The starting design is an antibody Fv that sits against a highly charged patch of helix and loop on an HTH cro/C1-type domain-containing protein from Bacillota.

Target sequence: MKNLIREKRKELKLSQEELANTAGVTRQTINAIENEKYDPSLKLAFQLAAILHIRVDQLFIFGDERDDQY

Starting design: VH: EVQLVQSGAEVKKPGESLKISCKGSGYDFTDHDIGWVRQMPGKGLEWMGMILTNSGKTYYSEKFKVQVTISADKSISTAYLQWSSLKASDTAMYYCAREADSSDFVYEYWGQGTLVTVSS VL: DIVMTQTPLSLSVTPGQPASISCRSSQSLLHIGGILYLHWYLQKPGQSPQLLIYENSNRASGVPDRFSGSGSGTDFTLKISRVEAEDVGVYYCMQSTVNSYTFGQGTKVEIK

Predicted complex (target, then binder):
Amino acid sequence: MKNLIREKRKELKLSQEELANTAGVTRQTINAIENEKYDPSLKLAFQLAAILHIRVDQLFIFGDERDDQY
Amino acid sequence: EVQLVQSGAEVKKPGESLKISCKGSGYDFTDHDIGWVRQMPGKGLEWMGMILTNSGKTYYSEKFKVQVTISADKSISTAYLQWSSLKASDTAMYYCAREADSSDFVYEYWGQGTLVTVSS
Amino acid sequence: DIVMTQTPLSLSVTPGQPASISCRSSQSLLHIGGILYLHWYLQKPGQSPQLLIYENSNRASGVPDRFSGSGSGTDFTLKISRVEAEDVGVYYCMQSTVNSYTFGQGTKVEIK
């Protein structure tokens, strides 16, 4: 899932490790999310948005994949 | 064994274009951002800008904002610094640098430098 | 941009004596999460820059303990407790407090 985590944490001068510690996850988890290799749980997504002072729907950009509404 | 290997020295004339490269190895390229630093002959270090290697977002020093383009190709682990029209005042050594393992906001690993000479 | 001003610009030191280099910022460098983003580099003759001190006071890997950094606000200092011949080169401070990083103009250290 596309996201602005790296940009936003760098604006706040938070390292991956500092963000991970505050969110209660590993640095490797933050790195995987930043690189779109892992989608966070809903709870983790809201925690990251809160830490980074941004709405969750602005922090994460869900999909250029088409939803088949039919 | 993190290494940043830059493209070779360039001798150019004013008005010519140039794109120099910085290839990262020994780590996952998108894990760390790349900055570019200029050193004019006999002068100090000048930060030019950086690229967030995961997204392609760039930040520039105000001095260099319209003079150069920073880009990357993450499929080949390479960052670029590019001029559309070189000036004699662009004669300098250009370094790429990667963020430290222990801090995201300081350069620990440096390329060997690319000497660019612009003369008529 | 935050301007970083180093003094002195050139320093000639007797081996074994201390040296001190000052770096002053044009505006206060704020602690962010308890961290000061002020760093020190050494560029030895003919070499790429190498990191000495990061985040004001932390020595980089392999850097001898004769190097120390300190300061806050606008005033920062790199100290070398006993200068050795291998310490010759140009020393730079750099701030990364904002996303427009800046270096000081450099301090050349020589042995006399």
């Amino acid at each position: 899932m596309k996201n602005l985590i790296r940009e936003k944490r760098k604006e706040l001068k938070l390292s991956q490790e500092e963000l991970a510690n505050t969110a209660g996850v590993t640095r490797q988890t933050i790195n995987a999310i930043e690189n779109e290799k892992y989608d966070p749980s809903l709870k983790l997504a809201f925690q990251l948005a809160a830490i980074l002072h941004i709405r969750v729907d602005q922090l994460f950009i869900f999909g250029d994949e088409r939803d088949d509404q039919y | 064994e993190v290494q940043l290997v830059q493209s070779g020295a360039e001798v150019k004339k004013p008005g010519e274009s140039l794109k120099i490269s910085c290839k990262g190895s020994g780590y996952d390229f998108t894990d760390h951002d790349i900055g570019w630093v200029r050193q004019m002959p006999g002068k100090g270090l000048e930060w030019m800008g950086m690229i967030l290697t995961n997204s392609g977002k760039t930040y520039y020093s105000e001095k260099f904002k319209v003079q150069v383009t920073i880009s990357a190709d993450k499929s080949i682990s390479t960052a670029y610094l590019q001029w559309s029209s070189l000036k004699a005042s662009d004669t300098a050594m250009y370094y790429c640098a990667r963020e430290a393992d222990s801090s995201d906001f300081v350069y620990e690993y440096w390329g060997q430098g690319t000497l660019v000479t612009v003369s008529s | 941009d935050i301007v970083m001003t180093q003094t002195p610009l050139s320093l000639s030191v007797t081996p074994g004596q201390p040296a001190s280099i000052s770096c002053r910022s044009s505006q206060s460098l704020l602690h962010i999460g308890g961290i000061l983003y002020l760093h020190w580099y050494l560029q030895k003759p003919g070499q790429s820059p190498q990191l000495l001190i990061y985040e004001n006071s932390n020595r980089a890997s392999g850097v001898p303990d004769r190097f120390s950094g300190s300061g806050s606000g606008t005033d920062f200092t790199l100290k070398i407790s006993r200068v050795e011949a291998e310490d010759v080169g140009v020393y730079y401070c750099m701030q990364s407090t904002v996303n427009s990083y800046t270096f000081g103009q450099g301090t050349k250290v020589e042995i006399k």

Every structure and outcome described here is a computational prediction, not a measurement. Residues are numbered sequentially along each chain; those marked VH or VL belong to the binder, and all others to the target.

VH Asp33, VH Glu99 and VH Asp104 meet the basic helical residues Arg6, Arg9 and Lys10. Nearby, CDR-H1 hydrogen-bonds to Asn31 and Asn35, while VL gathers around Lys13 in a target loop.

The first variant puts lysine in place of VH Asp33, which forms salt bridges with Arg6 and Lys10, and aspartate in place of VH Leu52, which lies against Glu7 and Lys10. Once these substitutions are made, the predicted interaction is severely undermined. No reliable pose emerges, plausibly because each new side chain faces a like charge.

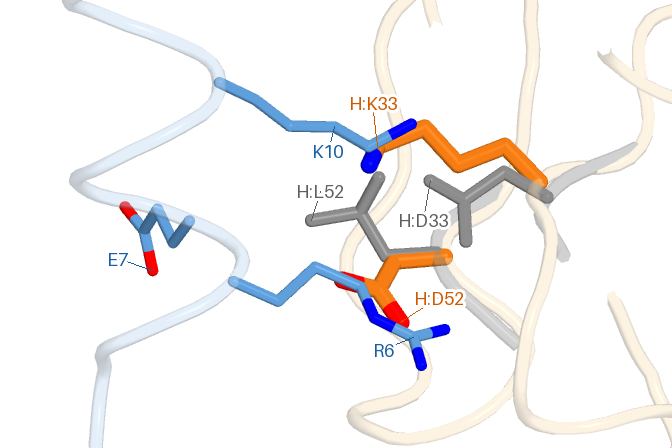
VH Lys33 and VH Asp52 overlaid on the earlier pose near Arg6, Glu7 and Lys10, with old side chains gray, new ones orange and target residues blue. Only one of the repeated predictions is pictured each time, with dashes for its possible hydrogen bonds; the text follows the consensus of the predictions, so the two can differ.

The next has lysine in place of VH Leu52, beside Glu7 and Lys10, and histidine in place of VH Asp104, which pairs with Arg9, touches Ser15 and hydrogen-bonds to the Gln16 backbone. Its interface is likely far worse than that of the incumbent, the best design so far. Its placement is uncertain, but a mostly neutral histidine would be a poor partner for Arg9.

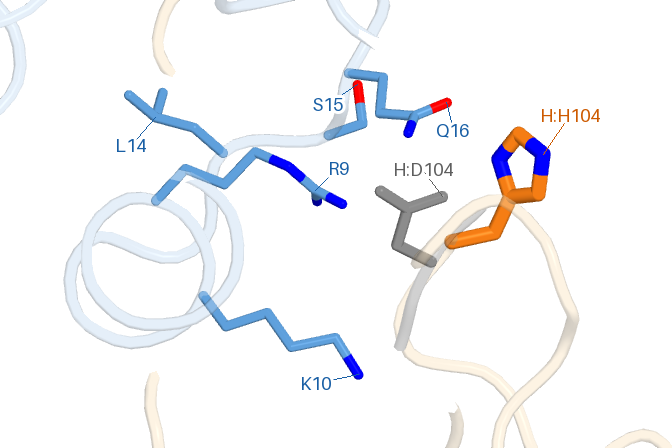
Histidine in place of VH Asp104, near Arg9, Ser15 and Gln16.

Glutamine in place of VH Asp31, which hydrogen-bonds to Asn31 and Asn35, comes with tyrosine in place of VH Asp33, the partner of Arg6 and Lys10. Introducing them sharply decreases predicted affinity. The new contacts cannot be assigned, though removing two CDR-H1 carboxylates probably weakens attraction to the basic helix.

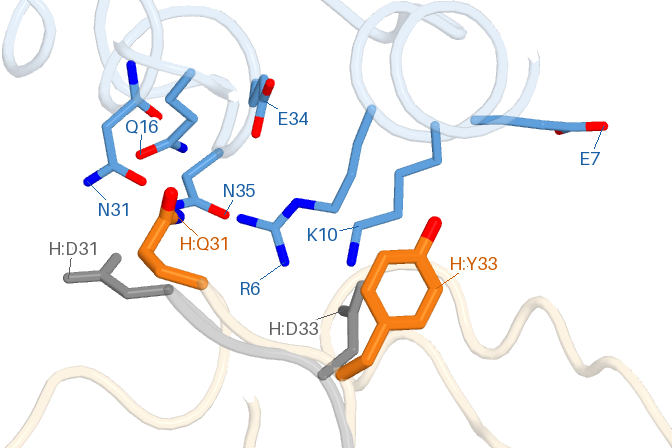
VH Gln31 and VH Tyr33 overlaid on the earlier pose near Arg6, Lys10, Asn31 and Asn35.

Glutamine in place of VH Asp31, opposite the two asparagines, is next paired with glutamate in place of VL Thr97, which grazes Lys13. The modelled grip loosens greatly, and no dependable pose remains. Glutamine may be too long for the original hydrogen bonds, although the glutamate could also contribute.

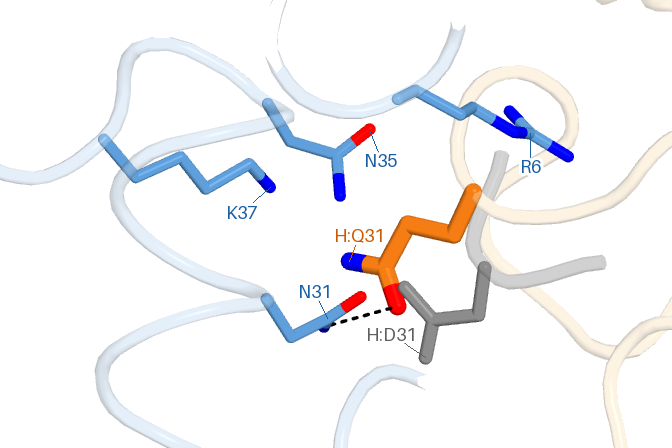
Glutamine in place of VH Asp31, near Asn31 and Asn35.

Threonine in place of VH Asp31 again alters the asparagines' partner, while asparagine in place of VH Phe105 removes a CDR-H3 ring resting on Lys10, Lys13 and Leu14. With both made, the computed interaction is badly undermined. The geometry is unresolved, but a small amide is unlikely to cover leucine and the lysines' hydrocarbon stems as a ring does.

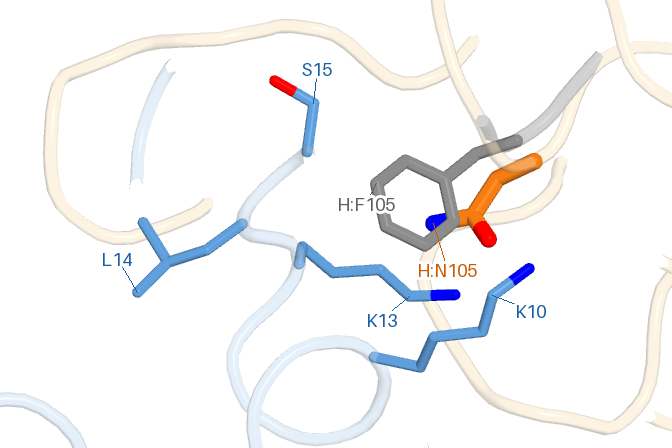
VH Asn105 overlaid on the earlier pose near Lys10, Lys13 and Leu14.

The same two sets of contacts are altered by asparagine in place of VH Asp31 and tyrosine in place of VH Phe105. This interface is likely much poorer than the incumbent's. No trustworthy pose explains why such modest changes cost so much; the lost charge, the added hydroxyl or both may be responsible.

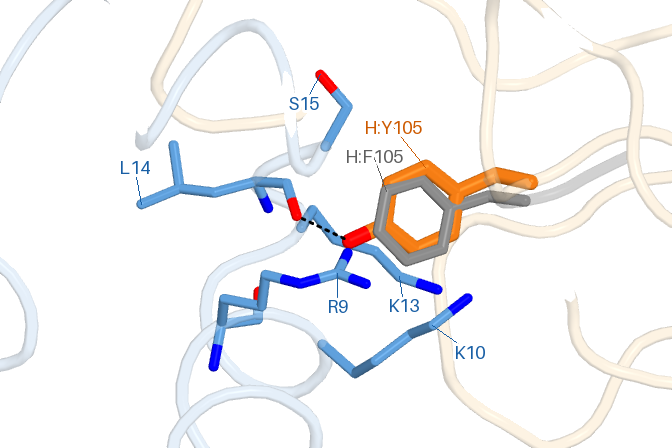
Tyrosine in place of VH Phe105, near Lys10, Lys13 and Leu14.

Another variant has threonine in place of VH Asp101, which has no lasting target contact, and histidine in place of VL Ile35, which brushes Glu18. Introducing the pair increases predicted affinity, and both are carried forward. VL His35 hydrogen-bonds to Glu18, while VH Thr101 remains unengaged. A polar donor plausibly suits that carboxylate better than a hydrocarbon, though neither substitution is tested alone.

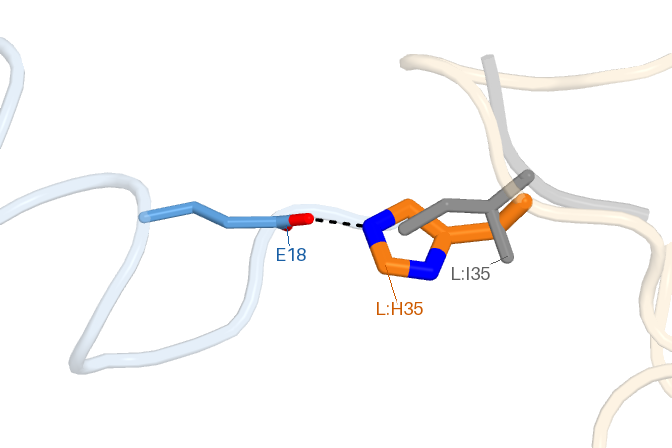
Histidine in place of VL Ile35, beside Glu18.

On this new incumbent, arginine goes in place of VH Tyr59, which skims Glu7 and Glu11, and lysine in place of VH Glu99, which forms a salt bridge with Lys10. The predicted grip loosens markedly, leaving no credible pose. Repulsion from Lys10 may outweigh anything arginine offers the two glutamates.

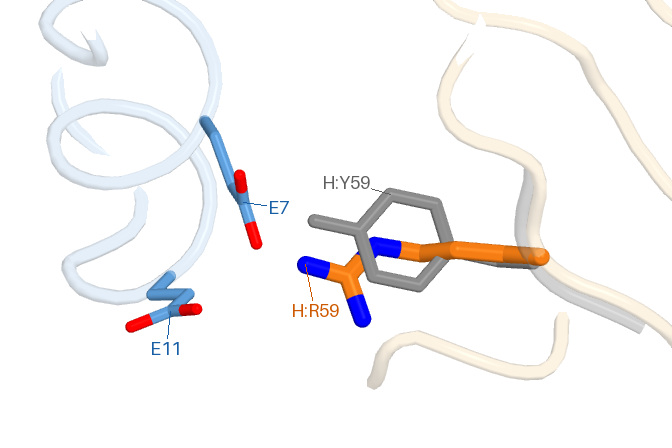
Arginine in place of VH Tyr59, near Glu7 and Glu11.

Asparagine in place of VH Asp31, the partner of Asn31 and Asn35, now accompanies glutamate in place of VH Leu52, which contacts Glu7 and Lys10. Once both are made, the modelled interaction is greatly weakened. The binder cannot be placed with confidence, but an acid beside Glu7 and an altered hydrogen-bond acceptor in CDR-H1 are both possible liabilities.

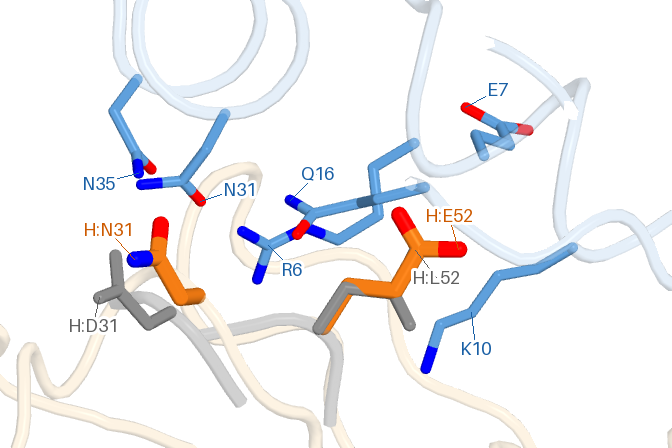
VH Asn31 and VH Glu52 overlaid on the earlier pose near the target's Glu7, Lys10, Asn31 and Asn35.

Serine in place of VL Ile32, which leans on Lys13, is combined with alanine in place of VL Thr97, which only just reaches it. The interface is likely better than the incumbent's, and both substitutions are kept. VL Ser32 lightly touches Glu18, and VL Ala97 still grazes Lys13. These faint contacts do not explain the gain.

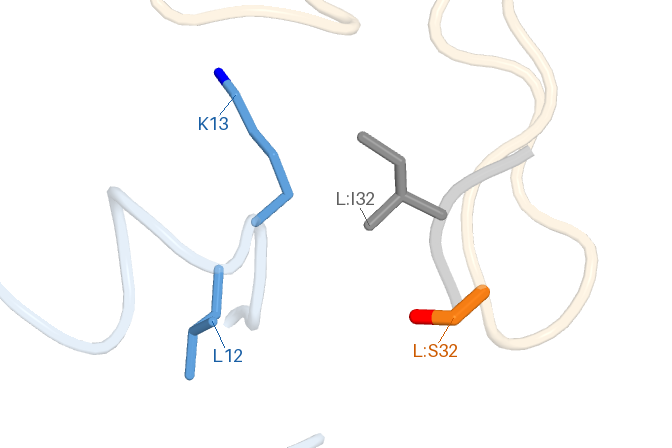
Serine in place of VL Ile32, near Leu12 and Lys13.

Next come tryptophan in place of VH Phe29, which has no steady partner on the target, and tyrosine in place of VH Leu52, which by now rests on Arg6 and Glu7. Introducing them raises the expected affinity, and this variant becomes the incumbent. VH Trp29 brushes Tyr70, and VH Tyr52 lies against Arg6 and Glu7. VH Lys57 gains contact with Leu4 but loses its salt bridge to Glu7, while VH Asp104 releases Ser15 and Gln16. A broad, uncharged ring may fit well across the two oppositely charged side chains, but the tryptophan could share the credit.

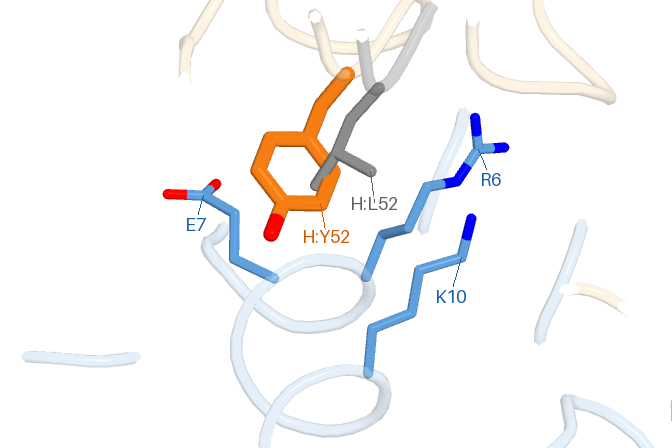
Tyrosine in place of VH Leu52, near Arg6, Glu7 and Lys10.

Phenylalanine in place of VH Asn54 is then paired with asparagine in place of VL Tyr37. VH Asn54 rests against Arg6 and hydrogen-bonds to the Glu34 backbone; VL Tyr37 lies along Lys13 and bonds to its backbone. The computed grip loosens greatly. VH Phe54 settles on Asn35 and Glu36, VL Asn37 scarcely reaches Lys13, and VH Thr30 loses its bond to Asn35. Hydrogen bonds gained elsewhere, to Gln16 and Lys13, apparently cannot make up for the two lost backbone anchors.

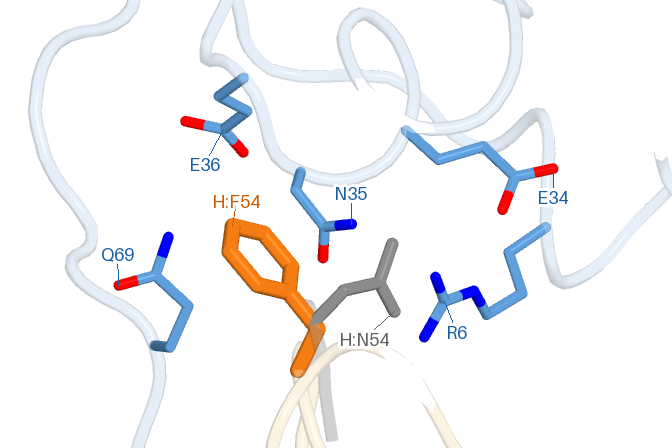
Phenylalanine in place of VH Asn54, near Arg6, Glu34, Asn35 and Glu36.

Histidine in place of VH Asn54 and glutamate in place of VL Tyr37 change the same partners of Glu34 and Lys13. Once they are made, the predicted interaction is heavily undermined. VH His54 hydrogen-bonds to Glu36 instead, VL Glu37 finds no stable contact, and VH Tyr52 leaves Arg6. Offering Lys13 an opposite charge seems insufficient when the ring and both backbone bonds are gone.

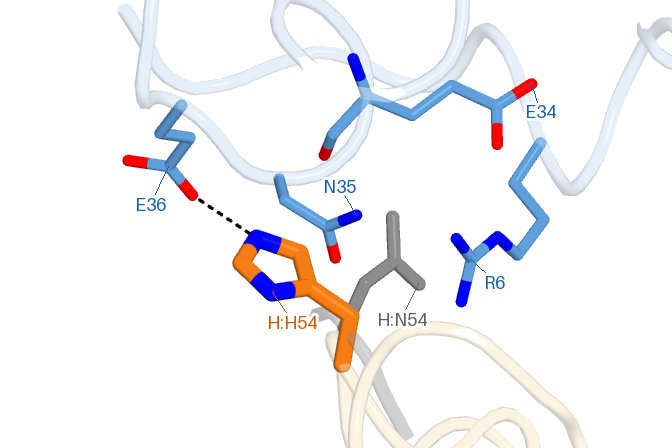
Histidine in place of VH Asn54, near Arg6, Glu34 and Glu36.

Glycine in place of VH Asp31, which bonds to both asparagines, joins isoleucine in place of VH Asn54, which meets Arg6 and Glu34. Introducing them steeply lowers modelled affinity. VH Gly31 only skims Arg6 and Asn35; VH Ile54 presses against both, but its side chain cannot hydrogen-bond. Nonpolar contact appears a poor exchange for the missing bonds.

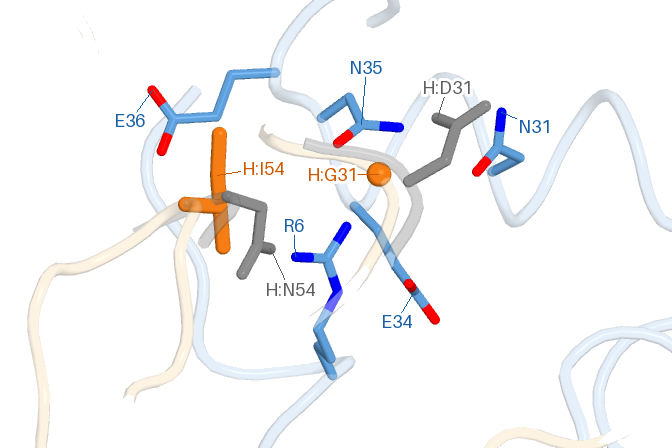
VH Gly31 and VH Ile54, near Arg6, Asn31, Glu34 and Asn35.

Aspartate in place of VH Thr30, which bonds to Asn35 and through its backbone to Arg6, comes with glutamate in place of VH Asp33, which bridges Arg6 and Lys10. The predicted grip becomes far looser. The pose shifts: VH Asp30 holds no steady contact, VH Glu33 pairs only with Lys10, and VH Asp31 loses both asparagines, despite new hydrogen bonds to Arg6, Glu7 and Glu18 across the interface. This suggests that the reach and placement of acids matter as well as their charge.

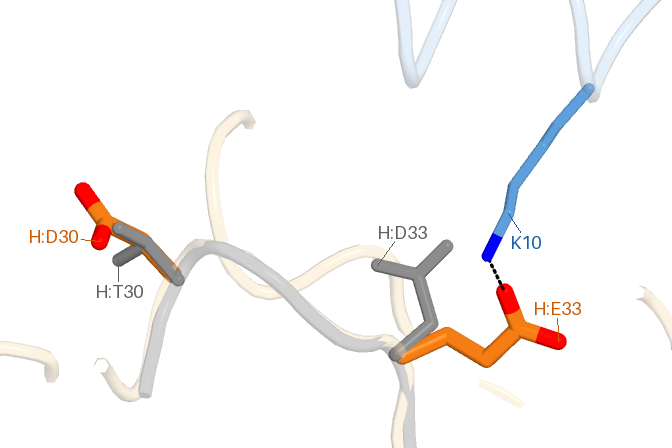
VH Asp30 and VH Glu33 with Lys10, the old binder overlaid on the new pose.

The best design overall carries VH Trp29, VH Tyr52, VH Thr101, VL Ser32, VL His35 and VL Ala97. Its interface is modelled with confidence and is predicted to be far better than the starting one.

Final design: VH: EVQLVQSGAEVKKPGESLKISCKGSGYDWTDHDIGWVRQMPGKGLEWMGMIYTNSGKTYYSEKFKVQVTISADKSISTAYLQWSSLKASDTAMYYCAREATSSDFVYEYWGQGTLVTVSS VL: DIVMTQTPLSLSVTPGQPASISCRSSQSLLHSGGHLYLHWYLQKPGQSPQLLIYENSNRASGVPDRFSGSGSGTDFTLKISRVEAEDVGVYYCMQSAVNSYTFGQGTKVEIK

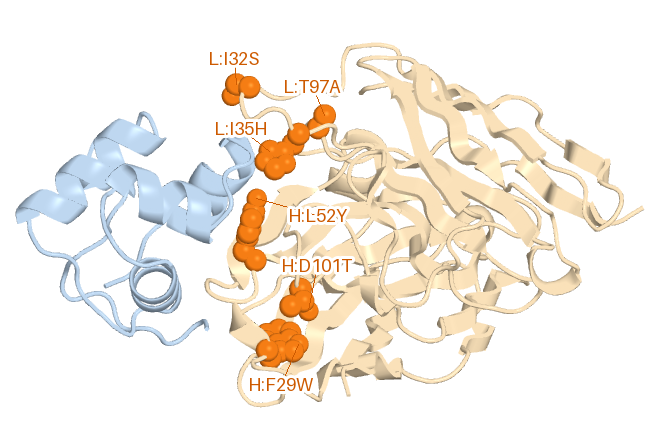
The final complex, with the target pale blue, the binder pale orange and the side chains that differ from the start as orange spheres.

Against this target, the predictions favor carboxylates fitted to the basic helix: VH Asp33 for Arg6 and Lys10, VH Glu99 for Lys10, and VH Asp104 for Arg9. They favor short hydrogen-bonding side chains at VH Thr30, VH Asp31 and VH Asn54, which together engage Asn31, Asn35 and the Glu34 backbone. Rings at VH Tyr52, VH Phe105 and VL Tyr37 cover the long charged side chains, with VL Tyr37 also holding the Lys13 backbone, and a polar VL His35 suits Glu18.

Because every substitution comes paired with another, these preferences remain inferences. The predictions disfavor variants that reverse or remove the contacting acids, put either charge at VH position 52, replace VH Phe105, or give up the backbone bonds of VH Asn54 and VL Tyr37. They favor keeping that network intact while adjusting nonpolar contacts and lightly engaged positions around it.